The target was a bacterial regulatory protein from Pseudonocardiaceae, represented by the following sequence, which may be one domain of it: MNDDGDRSDDRGGSDHRRDGGPAAPGLRERKKLATREAVRAATVRLTERYGLDAVTVERIAREADVAVRTFFNHFPSKEDAVLDAVRSRAAELIEAFAHRPPGESLIDAVREAALTVIDRDDARGRDHLVALRLVRDAPTLRAHEMTVLAEQEEALAAAIATRLGTGPATGTLAVAAAAAALAALRVAMSSWLARPGADTGSGSGSGSGSGSGSGELPARSREALREEIDRAFAGLALLVGAPRTP

The starting design was a 68-residue minibinder: SEKLIAYIRMLRAFGGPKAAEELAETYKKKGAKAAAKLAVKKLKKYYGPNHEKDNPDFSEEEILKDLQ

Predicted starting complex, target first:
């Protein structure tokens, strides 16, 4: 919720200064976020198992234990809910990039941020890759994906501009760098999905993953994804004439 | 309102973009009571004559409460 005024003082973290922070709305916002995530996860799970066309919003709402109107409070469509897995993971990438050491090149900082995110051993990473696989064969998901990609590019460009600091070409450089980095990531993901045996959801081997509650992808699939990311960014570095740093 | 958006999305999903436009226009031009009547009429078409039995949250009274 955008607050009422520019006069709102949001300092965050202070008990007394939480007036601009969402103390009581913070509890409501956490519940709302948890509900959104539950609905998204149910949508991805049902769509993976049964196919997008066979899954209704009514069925998703039942799986997530919410009313149908609660689904539509969060998402305009089941397609948007599938692609929320992509949106959520992109936010993690941008956050990881913002924490990369300032001495790294832009190419290396984005590459390392992407590798850091795929090393996060959680269900969101699996849901993201499932969503990408579903998009390959569903034209209705492709239309929604284009909007999400534009949002990602804008957000990454803003993060790159912040890293570069003030300069006469900062805006143009940030936009160009964001577009190039996301293109490299899309190529890496596409190449990974095209590999024989790219598997995001083998049920038979699910209990054989090494880490508890971690590694929703088999270790071999995650290693292959790392290789595709490294290959795509190496190609980008060669194209722009930048030396690769180890 | 946020709840109006949810009903617009519901009608788009069940009845297509024209149903959603009609709800939005009715709300803007005629207010919440007319919009609730329209929404129930459309939802009864999509869920059949047992709309309120199958989905009590879609009764005209409940929708009007949401839109006010």
């Amino acid at each position: 919720m955008n607050d009422d005024g520019d006069r709102s003082d949001d300092r965050g973290g202070s008990d007394h200064r939480r007036d601009g922070g969402p103390a009581a709305p913070g509890l409501r916002e956490r519940k709302k976020l948890a509900t959104r995530e539950a609905v998204r996860a149910a949508t991805v799970r049902l769509t993976e198992r049964y196919g997008l066309d066979a899954v209704t919003v009514e069925r998703i709402a039942r799986e997530a234990d919410v009313a149908v109107r609660t689904f539509f409070n969060h998402f305009p469509s089941k397609e948007d809910a599938v692609l929320d897995a992509v949106r959520s993971r992109a936010a993690e990438l941008i956050e990881a990039f913002a924490h990369r050491p300032p001495g790294e090149s832009l190419i290396d900082a984005v590459r390392e941020a992407a590798l850091t995110v795929i090393d996060r051993d959680d269900a969101r990473g699996r849901d993201h890759l499932v969503a990408l696989r579903l998009v390959r064969d569903a034209p209705t998901l492709r239309a929604h994906e284009m909007t999400v990609l534009a949002e990602q590019e804008e957000a990454l460009a803003a993060a790159i501009a912040t890293r570069l600091g003030t300069g006469p070409a900062t805006g143009t450089l940030a936009v160009a760098a964001a577009a190039a980095a996301l293109a490299a990531l899309r190529v890496a993901m596409s190449s990974w999905l095209a590999r024989p045996g790219a598997d995001t959801g083998s049920g038979s081997g699910s209990g054989s993953g090494s880490g508890s509650g971690s590694g929703e992808l088999p270790a071999r699939s995650r290693e292959a994804l790392r290789e595709e990311i490294d290959r795509a960014f190496a190609g980008l570095a060669l194209l722009v004439g930048a030396p690769r740093t180890p | 309102s946020e709840k109006l958006i949810a009903y617009i999305r519901m009608l788009r999903a069940f009845g297509g973009p024209k149903a959603a436009e009609e709800l939005a226009e009715t709300y803007k031009k005629k207010g919440a009571k007319a919009a609730a009547k329209l929404a129930v009429k459309k939802l009864k078409k999509y869920y059949g004559p047992n709309h309120e039995k199958d989905n009590p949250d879609f009764s005209e009274e409940e929708i009007l409460k949401d839109l006010q």

All structures and mutational effects described here came from computational assessment of the interface, and none was measured experimentally.

The first mutant, G15N, came out far ahead of the starting design in the prediction. The starting binder could not be placed reliably on the target, whereas the mutant could. N15, in helix 1, made no lasting contact with the target, so the contacts did not explain the gain; replacing a flexible glycine may have steadied the helix. G15N was carried forward.

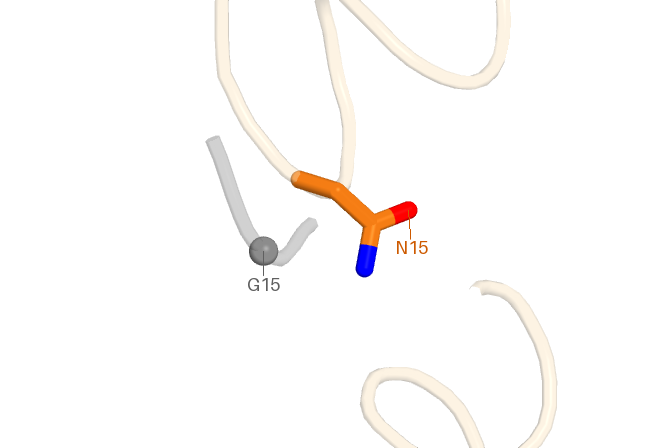
Close-up of G15N, with no target residue near enough to draw; in the close-ups, old side chains are gray, new ones orange and target residues blue. Only one of the repeated predictions is pictured each time, with dashes for its possible hydrogen bonds; the text counts only contacts that most of the models share.

With D66W, in helix 4, predicted affinity fell sharply relative to the best design so far. Binder D66 had lain against target R69 and formed a salt bridge with it, and the mutant had no dependable binding position. A bulky, neutral tryptophan cannot supply that charge pairing, which probably contributed to the loss. D66 was retained.

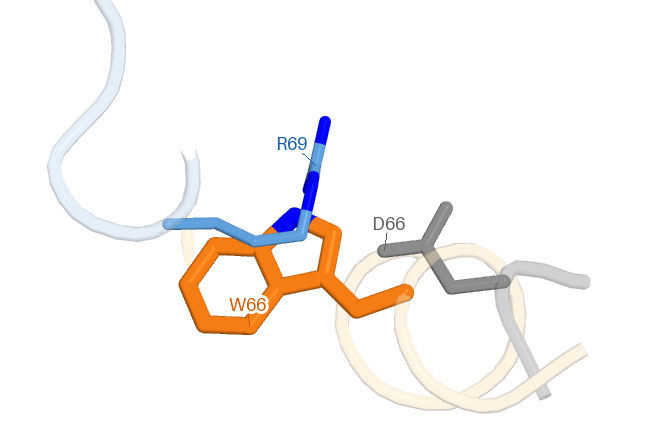
D66W beside target R69, with the mutant laid onto the earlier design's pose.

M10Q, in helix 1, was predicted to bind much more weakly and was discarded. Binder M10 had nestled against target V68, R69 and F72, but with glutamine the arrangement of the complex became uncertain. The two side chains are similar in length, suggesting that a polar amide was poorly suited to this largely nonpolar patch.

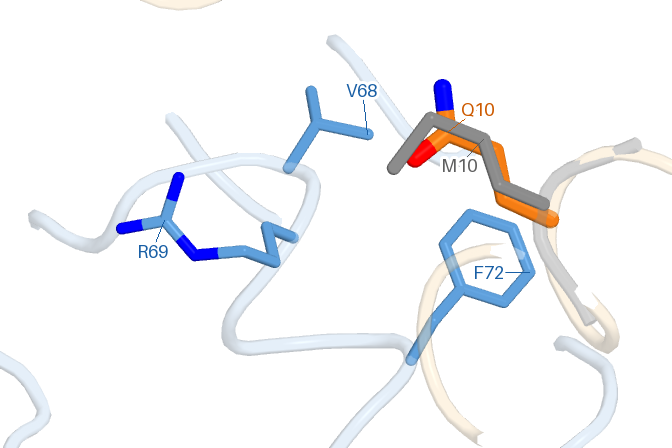
M10Q superimposed on the earlier design's pose, with target V68, R69 and F72.

The A13F mutant came out far behind in the prediction. Binder A13, in helix 1, had touched target F72 with its small side chain, and the mutant could no longer be docked with confidence. There may have been too little room for an aromatic ring at this position. Alanine was kept.

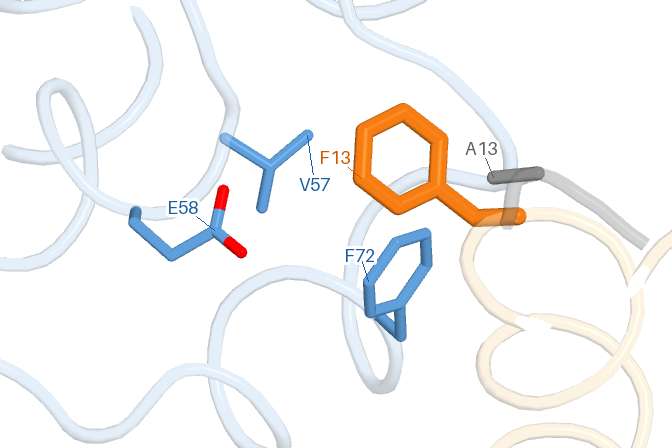
A13F with target V57, E58 and F72.

Predicted affinity rose greatly with H51P, in a binder loop. Neither histidine nor proline kept up any contact with the target, but binder D57 now rested against target R69 and formed a salt bridge with it. Because proline restricts the backbone, it may have held the loop in a shape that presented D57 to the arginine. G15N + H51P became the best design so far.

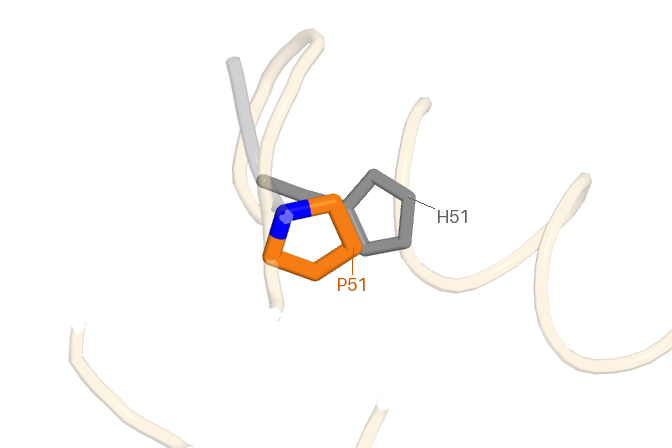
H51P, with no target residue close enough to be shown.

For F14Q + P51H, predicted binding was much weaker, and neither mutation was kept. Binder F14, in helix 1, had made nonpolar contacts with target V68 and F72, whereas Q14 hydrogen-bonded to target E58. The restored H51 had no persistent contact of its own, and binder D57 lost its packing and salt bridge with target R69. Since P51H undid a large earlier gain, the separate cost of F14Q could not be determined.

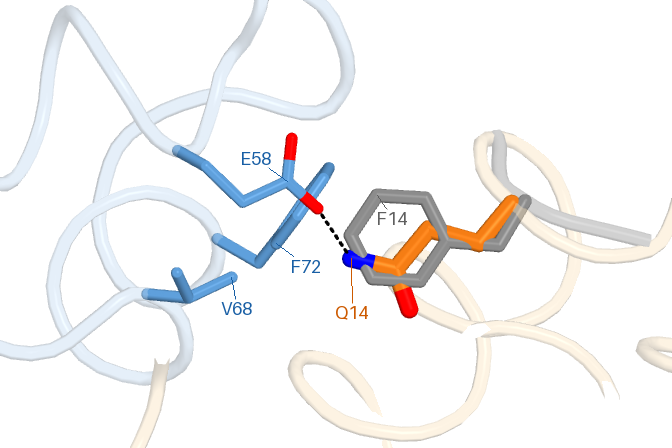
F14Q with target E58, V68 and F72.

The loop mutation N55M lowered predicted affinity steeply. Binder N55 had only grazed target V68, while methionine settled against it. Such a nonpolar contact would ordinarily seem favorable, so the contacts did not account for the result. N55 stayed in the design.

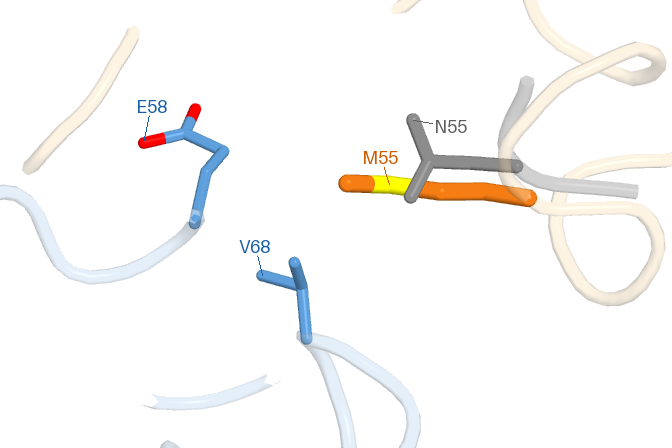
N55M with target E58 and V68.

A6L, in helix 1, was predicted to bind more weakly and was set aside. Leucine kept the alanine's contacts with target F72 and N73 and also reached target R69. However, binder Y7 and M10 lost contact with R69, binder R9 lost its hydrogen bond to the N73 backbone, and binder K3 came near the like charge of R69. The larger side chain appeared to gain its contact at the expense of its neighbors.

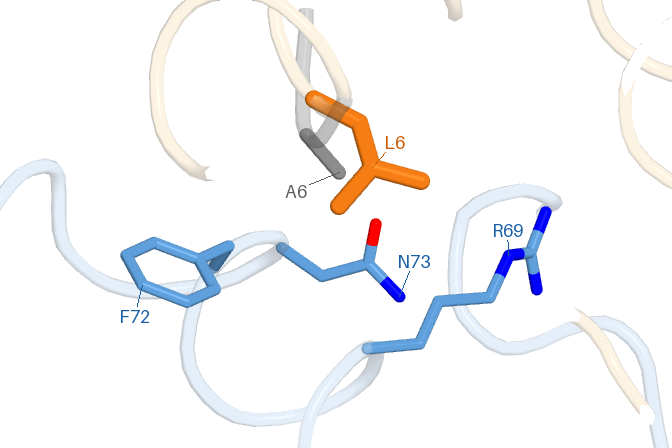
A6L with target R69, F72 and N73.

With Y47Q, in helix 3, predicted binding was far weaker. Binder Y47 had both hydrogen-bonded to target E58 and leaned against it, and the mutant had no well-defined position on the target. Glutamine can also form hydrogen bonds, so the reach or flat surface of the tyrosine ring probably mattered. Y47 was retained.

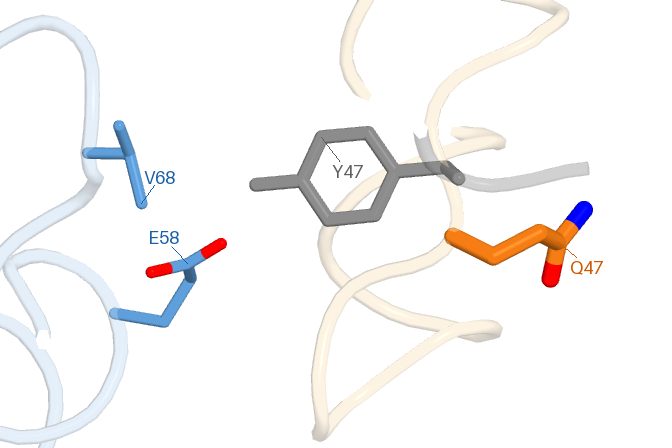
Y47Q with target E58 and V68.

N55M + D66L came out far behind the best design so far in the prediction and was dropped. Binder N55 had brushed target V68 and binder D66 had formed its salt bridge with target R69, but the mutant gave no reliable complex for comparison. N55M had already been very unfavorable alone, leaving the added effect of D66L unresolved.

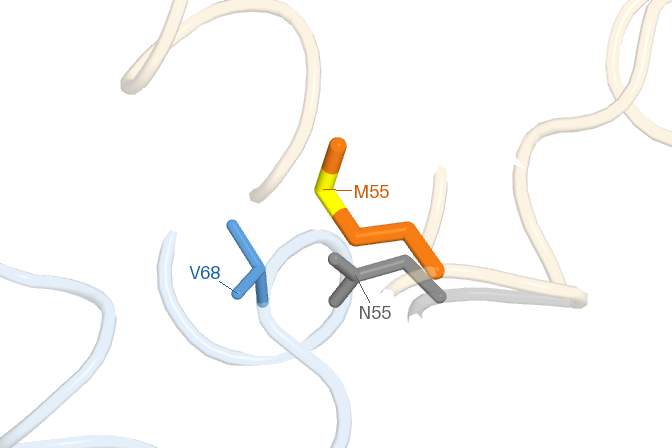
N55M beside target V68, with the mutant overlaid on the earlier design's pose.

R9Y, in helix 1, left predicted affinity essentially unchanged. Binder R9 had hydrogen-bonded to the backbone of target F72 and N73 and lain along target F72, F75 and P76. Tyrosine kept only the packing against F72 and P76. Either the lost interactions contributed little or the aromatic ring compensated for them. The best design so far kept R9.

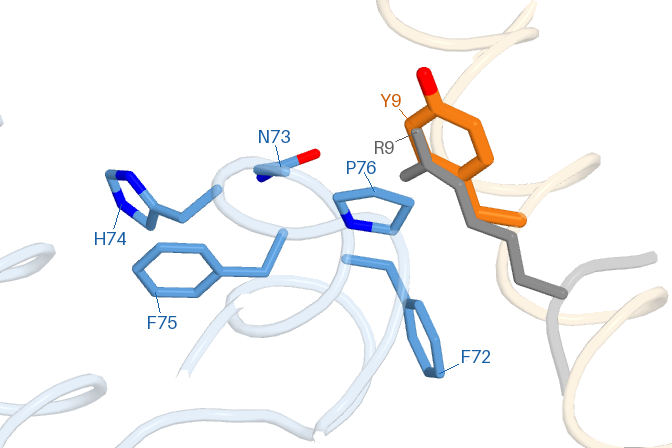
R9Y with target F72, N73, H74, F75 and P76.

Predicted affinity fell greatly with R9D + F14Q, and the pair was not adopted. Binder R9 and F14 had together covered target V68, F72, N73, F75 and P76, whereas the mutant's placement was uncertain. A short, acidic aspartate and a polar glutamine probably offered less surface suited to packing there, although neither mutation could be blamed individually.

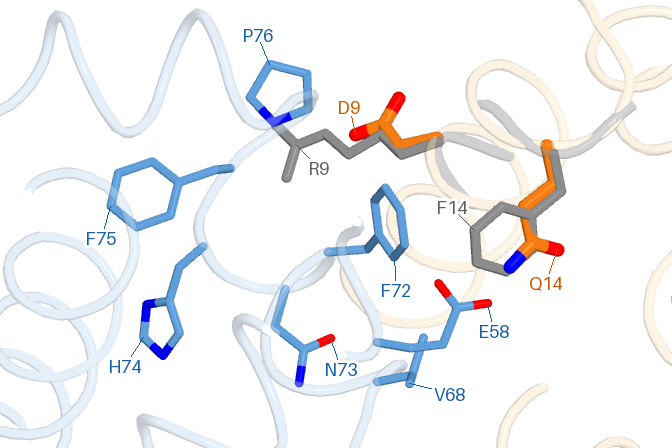
R9D + F14Q laid onto the earlier design's pose, with target E58, V68 and F72 through P76.

The K3E + F58L mutant was predicted to bind far more weakly. Binder K3, in helix 1, had made only glancing contact with target N73, while binder F58, in a loop, had sat against target V68. No trustworthy arrangement emerged for the mutant. Loss of the aromatic ring was a plausible cause, but it could not be separated from the charge reversal at position 3. Both original residues were kept.

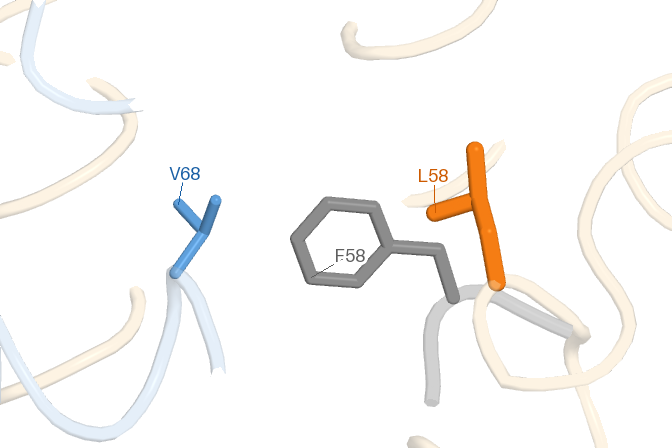
Binder F58L beside target V68, with the mutant superimposed on the earlier design's pose.

A6P + Y46K came out ahead in the prediction. Binder P6, in helix 1, touched target F72 and N73 as alanine had. In helix 3, binder Y46 had hydrogen-bonded to and rested against target E58, and K46 formed a salt bridge with it instead. Binder D57 and D66 lost their packing against target R69 but kept their salt bridges. The new charge pair, the compact proline or both may have been responsible, as neither was tested alone. Both were carried forward.

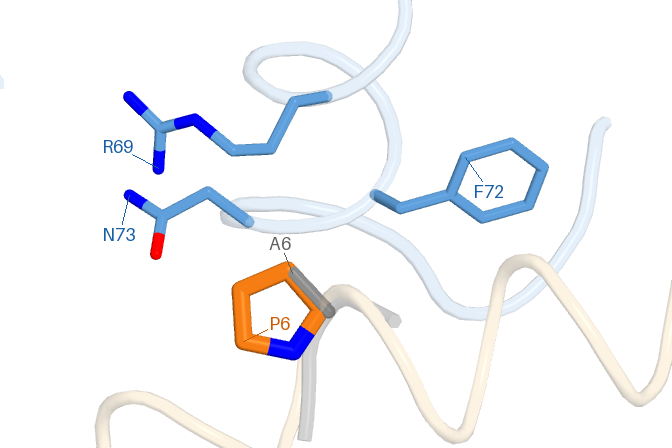
A6P with target R69, F72 and N73.

With M10I + A13L, both in helix 1, predicted binding was much weaker. Both new side chains still touched target F72, but position 10 lost contact with target R69 and the binder shifted on the target. Binder F14 moved from target V68 and F72 to target E58, and binder R9 lost its hydrogen bond to the backbone of target N73. The branched isoleucine, the larger leucine or both may have displaced the helix. Neither was kept.

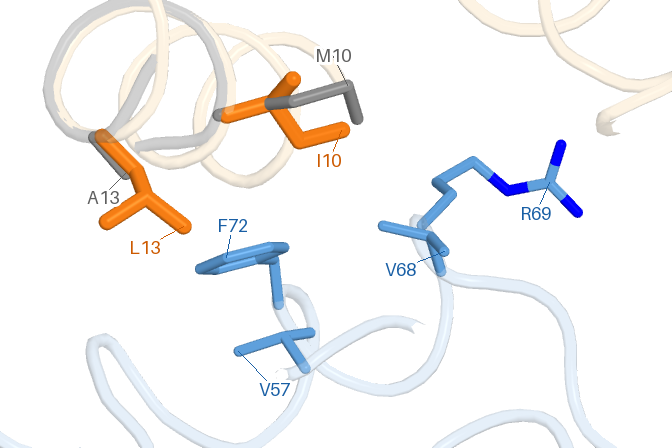
M10I + A13L with target V57, V68, R69 and F72, the old binder being laid onto the new pose.

The best design overall was A6P + G15N + Y46K + H51P, which had a confidently modelled interface and came out far ahead of the starting design in the prediction. Its sequence was: SEKLIPYIRMLRAFNGPKAAEELAETYKKKGAKAAAKLAVKKLKKKYGPNPEKDNPDFSEEEILKDLQ

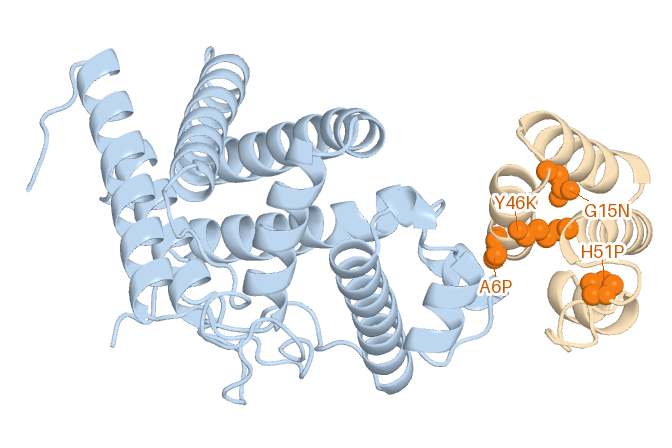
The whole final complex, with the target pale blue, the binder pale orange and the side chains that differ from the start shown as orange spheres.

Taken together, the predictions favored a binder that covered target V68 and F72 with nonpolar side chains and supplied partners for the charges of target R69 and E58. Helix 1 provided much of the cover, through a compact residue at position 6, Y7 against target R69, a flexible M10, a small A13 and an aromatic F14, with binder F58 reaching V68 from a loop. The case for the two phenylalanines rested only on their contacts and on double mutants. Position 9 accepted arginine or tyrosine, both able to reach target F72 and P76. The acidic binder residues D57 and D66 paired with target R69, while binder K46 and Y47 engaged target E58. Binder N15 and P51 were strongly favored despite having no steady target contact, possibly because they shaped the backbone.

The predictions argued against bulky side chains at binder positions 6 and 13, glutamine in place of M10 or Y47, tryptophan in place of D66, and methionine at position 55, even where the new residue gained a contact with the target.